Side-chain substitutions in a minibinder against ADP-ribosylation factor

The target was ADP-ribosylation factor from catfish (Siluroidei), a small GTPase involved in membrane traffic. Its site combined aromatic and aliphatic side chains with charged neighbours, spread over helices, strands and loops. Every structure and binding outcome described here came from prediction, and none from experiment.

Target sequence: MGLTISSLFGRLFGKKQMRILMVGLDAAGKTTILYKLKLGEIVTTIPTIGFNVETVEYRNICFTVWDVGGQDKIRPLWRHYFQNTQGLIFVVDSNDRERVAESADELSKMLQEDELRDAVLLVFANKQDLPNAMPVSELTDKLGLQSLRSRTWYVQATCATQGTGLYEGLDWLSNELSKR

Starting binder, 94 residues: SELERIVKEMEEAIRNADPDRLKEVADMMAEYFDREEDREIKNDIIMLLFDYSYAVKFKLKLIPESDKELKEKYRRMIDILEDLLIELYDEFNQ

Folding the sequences together gives this model.
Amino acid sequence: MGLTISSLFGRLFGKKQMRILMVGLDAAGKTTILYKLKLGEIVTTIPTIGFNVETVEYRNICFTVWDVGGQDKIRPLWRHYFQNTQGLIFVVDSNDRERVAESADELSKMLQEDELRDAVLLVFANKQDLPNAMPVSELTDKLGLQSLRSRTWYVQATCATQGTGLYEGLDWLSNELSKR
Amino acid sequence: SELERIVKEMEEAIRNADPDRLKEVADMMAEYFDREEDREIKNDIIMLLFDYSYAVKFKLKLIPESDKELKEKYRRMIDILEDLLIELYDEFNQ
């Protein structure tokens, strides 16, 4: 009788709708990444969730990207959101050796969620421009990525303040999601 | 459709930073959700409310601390959206 919201999106846009979570410790640079990608222009969900929206696209994938760190009252409901999520972006501060174990712990907890089992993982190794930053190979090791059996993952070196590496990582993510 | 009108009104209230109007529309959404029998549509509404909630939270971070009135309106809108989401999610899982 009536149109579903998802059915209406398919009719109006004809494009693959993908949900991407961005996670990581607060100081890792998530807000800077979102701002640099111009997600206010790209798509905060407000202008583009409605049916008369300018969808900001990257390679035919419409992104909803959010920061799930910190406290909020809908945290108990995250499992439902995970069931509907196709990609995960994990942001880590490459120069913060003090907190890399905490980042690995956060990532491990996210990847243990059954509802994220099939989500593609993109890691932004941020702040790679700093001279003492951990190389990508060291971060890959410390985050335990090589022990992941069936998960598709990739580590992209980034400098969010310069915008370096952001589109290259999103390009990889878009290509992987388009295979599904 | 009735759902499309409610969603449009919700987006407009958020765009205008109008929490009083948003509360009115949230009540309309709750009434619509109660009558809706299609679980796929109900799930889509729940996912929409997740998206709105986190989008408003993100924008709140960008508002200067000097603009206390606007920040308070955003906090009120977040409360309205999260309360609605919790209500509908609880109903959805019964």

The starting binder engaged the site with its third and fourth helices. On helix 3, its F50 lay against target W66, I74, L77 and Y81, and its D51 formed a salt bridge with target R19. Helix 4 covered target K73, I74, L77 and H80. Each variant was made from the best design so far and compared with it.

The first variant changed K to R at position 57, on helix 3, and was predicted to bind about as well. The lysine had formed a salt bridge with target D72, whereas the arginine rested on target Q71 in a shifted pose. Keeping the charge did not keep the partner, and the lysine stayed.

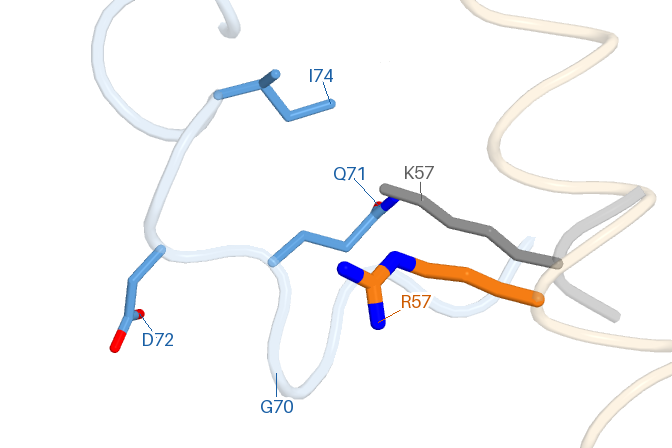
K to R at binder position 57 near target Q71 and D72, with the old side chain gray, the new one orange and target residues blue. Throughout, dashed lines are the polar contacts of just the one model drawn; a bond that most other predictions lack is treated as absent in the text.

For Y to E at position 54, also on helix 3, the predicted effect was negative. The tyrosine had packed against target W66, D72 and I74 and hydrogen-bonded to D72 and W78. With glutamate, the binder could not be placed reliably. A carboxylate probably suited neither the nonpolar surface nor the nearby acid.

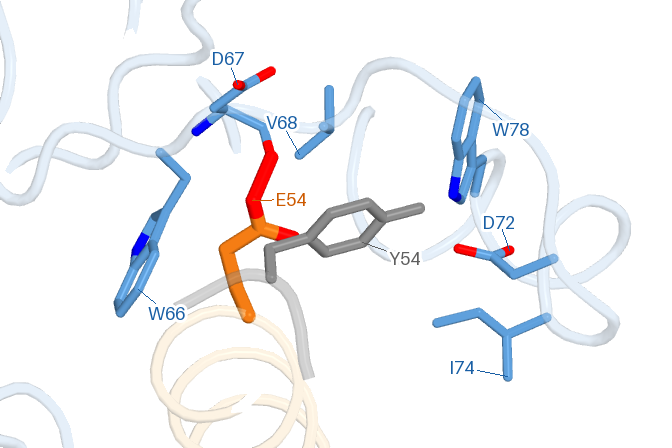
Y to E at binder position 54, with target W66, D72, I74 and W78.

Combining N to M at position 43 with D to E at position 83 gave a variant predicted to bind far worse. Binder N43, on helix 3, had hydrogen-bonded to target H80, and binder D83, on helix 4, had paired with target K73. Methionine lacks the amide and glutamate holds its charge farther out, but no dependable pose emerged, and either could have been responsible.

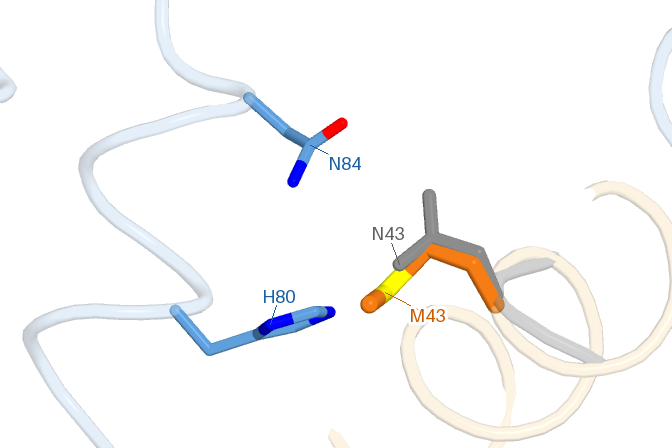
N to M at binder position 43, overlaid on the earlier pose, with target H80 and N84.

Next, I to F at position 41 accompanied Y to E at position 54, and the predicted effect was strongly negative. The complex could not be modelled with confidence. Since the glutamate alone had cost less, the phenylalanine seemed to add harm, though binder I41, on helix 3, had no stable target contact to explain it.

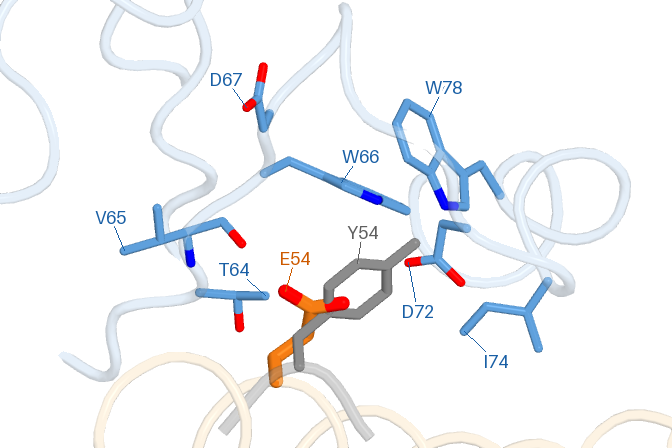
Y to E at binder position 54, with target T64, V65, W66 and D72.

With Y to F at position 54, the design was predicted to bind better. Removing the hydroxyl gave up the hydrogen bonds to target D72 and W78, and the ring settled against target W66 and Y81. As the binder moved, its K59 reached target F51, while its K61 approached the like-charged target K30. A wholly nonpolar ring apparently suited this aromatic patch, and the variant became the best design so far.

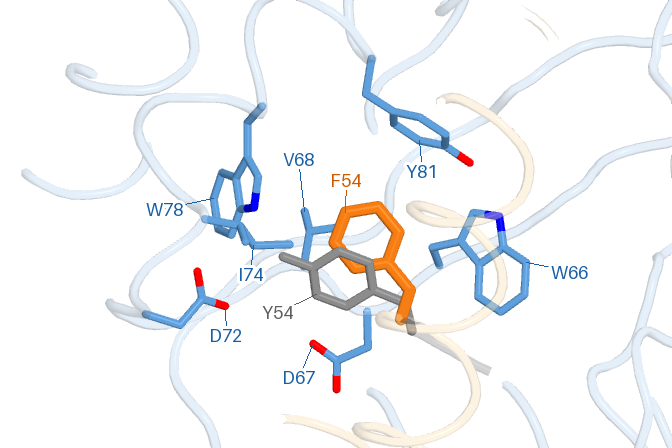
Y to F at binder position 54, with target W66, D72, W78 and Y81.

A variant carrying R to S at position 15, D to S at position 51 and F to A at position 58 was predicted to bind worse. Binder S51 kept a hydrogen bond to target Y81 but lost the salt bridge to R19. Alanine gave up the packing of binder F58, on helix 3, against target T31 and L34, while position 15, on helix 1, lost only a glancing contact. The pose also moved, and the cost could not be assigned to one substitution.

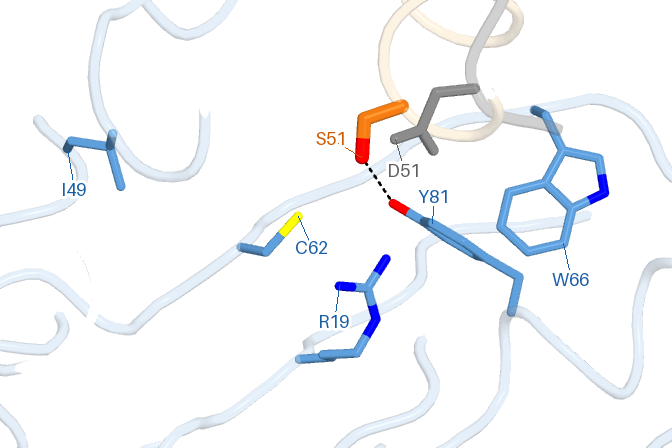
D to S at binder position 51, with target R19, W66 and Y81.

Changing F to L at position 54 left predicted binding about the same. Leucine still met target W66 and Y81 and also reached V68, suggesting that well-fitted nonpolar bulk mattered more than aromaticity. Phenylalanine was retained.

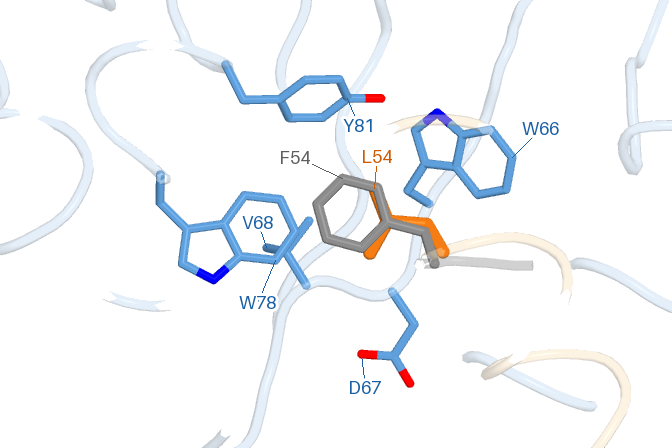
F to L at binder position 54, with target W66, V68 and Y81.

Together, I to L at position 14, K to D at position 61 and L to R at position 62 had a positive predicted effect. On helix 1, binder L14 lay against target F51 as isoleucine had. On helix 3, position 61 lost its salt bridges to target D26 and D67 and traded a like-charged neighbour, target K30, for another, D67. Binder R62, replacing a leucine that hardly reached the target, took over the bridge to target D67 and hydrogen-bonded to T31, despite lying near K30. Binder F58 left target L34 for K30, V65 and W66. The new contacts plausibly outweighed the repulsions, although no substitution was isolated. All three were carried forward.

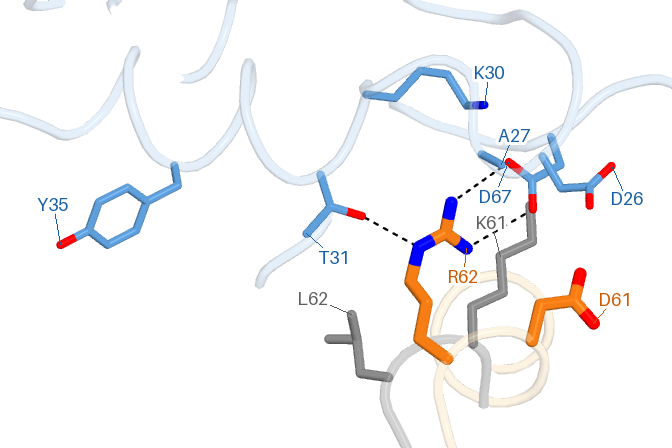
L to R at binder position 62 and K to D at position 61, with target D26, K30, T31 and D67.

Pairing F to I at position 50 with D to K at position 61 produced a design predicted to bind far worse. It had no trustworthy pose. Binder F50 had nestled among target I74, L77, W78, H80 and Y81, a space the smaller, branched isoleucine may have filled poorly. Lysine had been tolerated at position 61 earlier, but now adjoined binder R62 and could also have contributed.

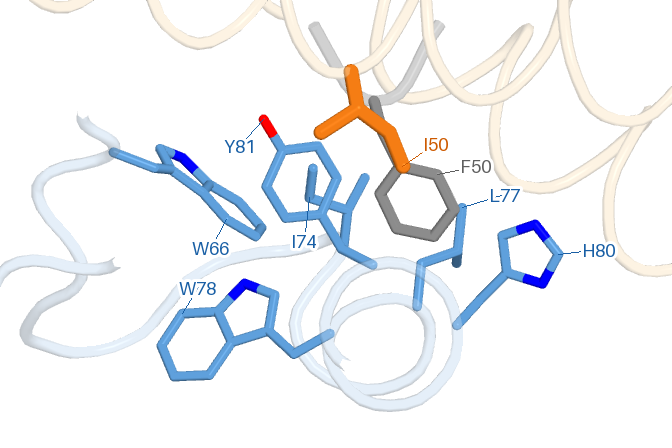
F to I at binder position 50, with target I74, L77, W78, H80 and Y81.

The predicted effect of F to A at position 54, K to R at position 59 and R to L at position 62 was strongly negative. Alanine lost the packing against target W66, W78 and Y81, and leucine lost the polar links to target T31 and D67. In the altered pose, binder R59 lay on target F51 and formed a salt bridge with target E54, which apparently could not compensate.

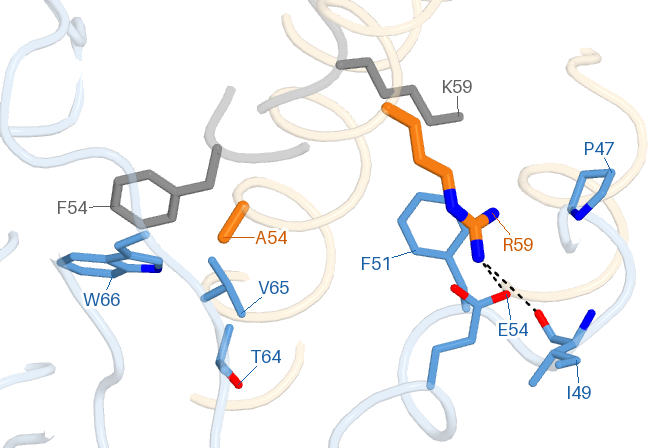
K to R at binder position 59 and F to A at position 54, with target F51, E54, T64 and W66.

Another variant combined N to Q at position 43, D to V at position 51 and Y to V at position 89, and was predicted to bind much worse. Its placement was too uncertain to read new contacts. Valine could not reproduce the polar bonds of binder D51 to target R19 and Y81, and offered less surface than binder Y89, on helix 4, had presented to target L77 and H80. Glutamine also lengthened the side chain that had bonded to target H80. Any of these might have mattered.

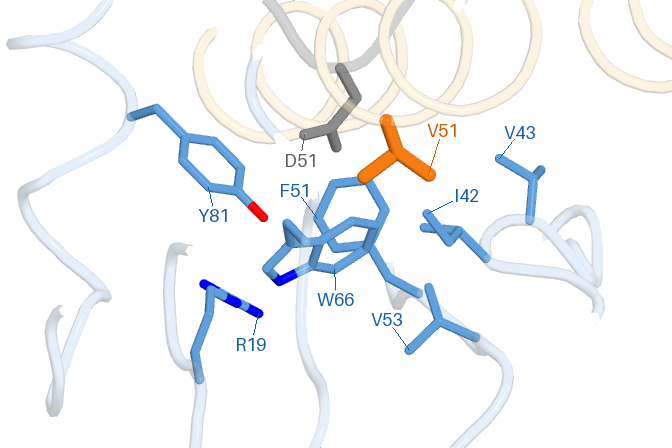
D to V at binder position 51, with target R19, W66 and Y81.

With E to M at position 11 and F to M at position 54, predicted binding was far worse. Binder E11, on helix 1, had rested on target I49, and binder F54 on target W66, W78 and Y81, but the variant found no reliable pose. Flexible methionine may have fitted less well than phenylalanine or leucine, or the harm may have come from position 11.

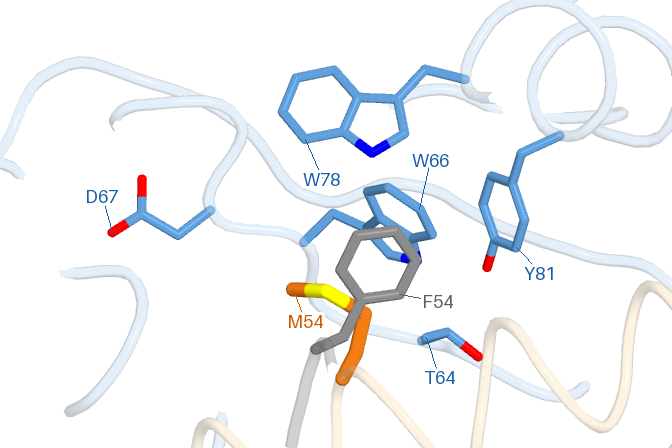
F to M at binder position 54, with target W66, W78 and Y81.

Substituting R to E at position 15, A to V at position 55 and K to E at position 57 had a large negative predicted effect. Positions 15 and 55 both lost touch with target F51. Binder E57 lay against target Q71 instead of pairing with D72, and the shifted binder drew its F50 and F54 away from target W78. Charge reversal and crowding by valine were both possible causes.

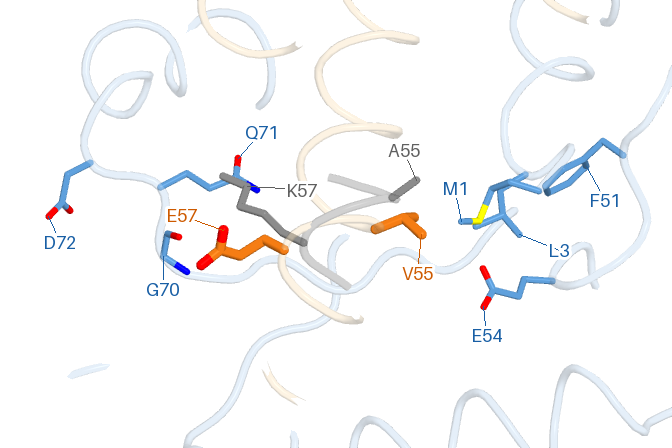
A to V at binder position 55 and K to E at position 57, with target F51, Q71 and D72.

On its own, R to M at position 15 was predicted to be roughly neutral. Arginine had only grazed target F51, and methionine packed against target G50 without evident benefit, so arginine remained.

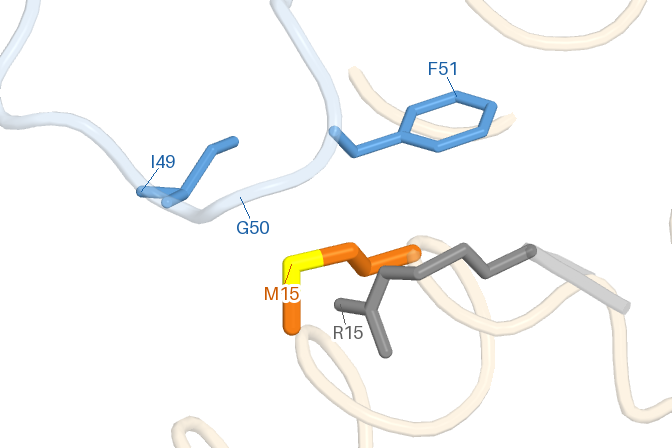
R to M at binder position 15, with target I49, G50 and F51.

After F to Y at position 54, the design was predicted to bind worse. The hydrogen bonds to target D72 and W78 returned, but the ring left target Y81, and binder F50, D51 and F58 lost packing against target W78, Y81 and K30, respectively. Accommodating the hydroxyl seemed to cost more in packing than its bonds repaid.

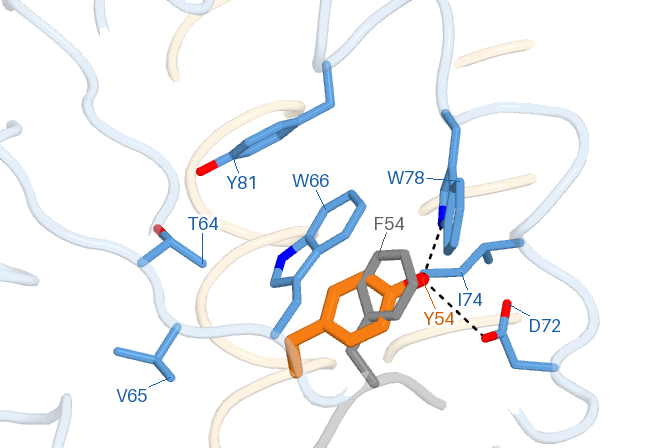
F to Y at binder position 54, with target W66, D72, W78 and Y81.

A variant with E to D at position 4 and S to Y at position 53 was predicted to bind better. Position 4, on helix 1, had no lasting target contact before or after. On helix 3, serine had only brushed target I74, whereas tyrosine packed against it and hydrogen-bonded to target D72. The pose adjusted, bringing binder F54 onto target T64 and binder F58 onto target L34, while binder L85 left target I74. The contacts pointed toward the tyrosine, but it was not tried alone. Both substitutions were kept.

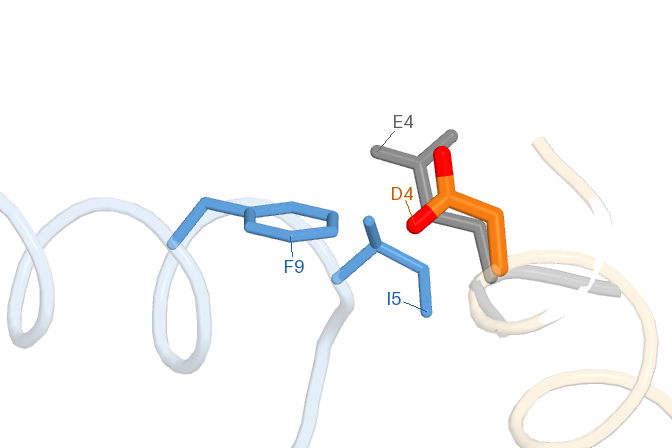
E to D at binder position 4, with the old binder overlaid on the new pose and target I5 and F9 drawn.

That variant was the best overall, with a confidently modelled interface, and was predicted to bind far better than the start. Its new residues were D4, L14, Y53, F54, D61 and R62.

Final sequence: SELDRIVKEMEEALRNADPDRLKEVADMMAEYFDREEDREIKNDIIMLLFDYYFAVKFKLDRIPESDKELKEKYRRMIDILEDLLIELYDEFNQ

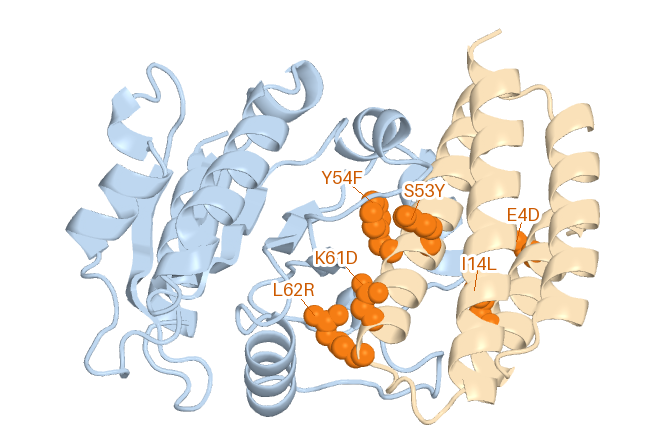
The whole final complex, with the target pale blue, the binder pale orange and side chains that differ from the start as orange spheres.

For this target, the predictions favored bulky nonpolar side chains along binder helix 3: F50 against target I74, L77, H80 and Y81, phenylalanine or leucine at position 54 against target W66 and Y81, and F58 against target T31, L34 and W66. Around this core they favored matched polar partners, with binder N43, D51 and R62 meeting target H80, R19 and D67, respectively, and binder Y53 and K57 meeting target D72. Helix 4 completed the interface with an acid at position 83 for target K73 and large side chains at positions 86, 89 and 92 along target I74, L77 and H80.

The clearest things to avoid were a hydroxyl or a negative charge at binder position 54. The predictions also disfavored variants that shrank the core side chains or removed the surrounding salt bridges while changing other positions, so those preferences were less certain. An added hydrogen bond or salt bridge was no assurance of better predicted binding when core packing was lost with it.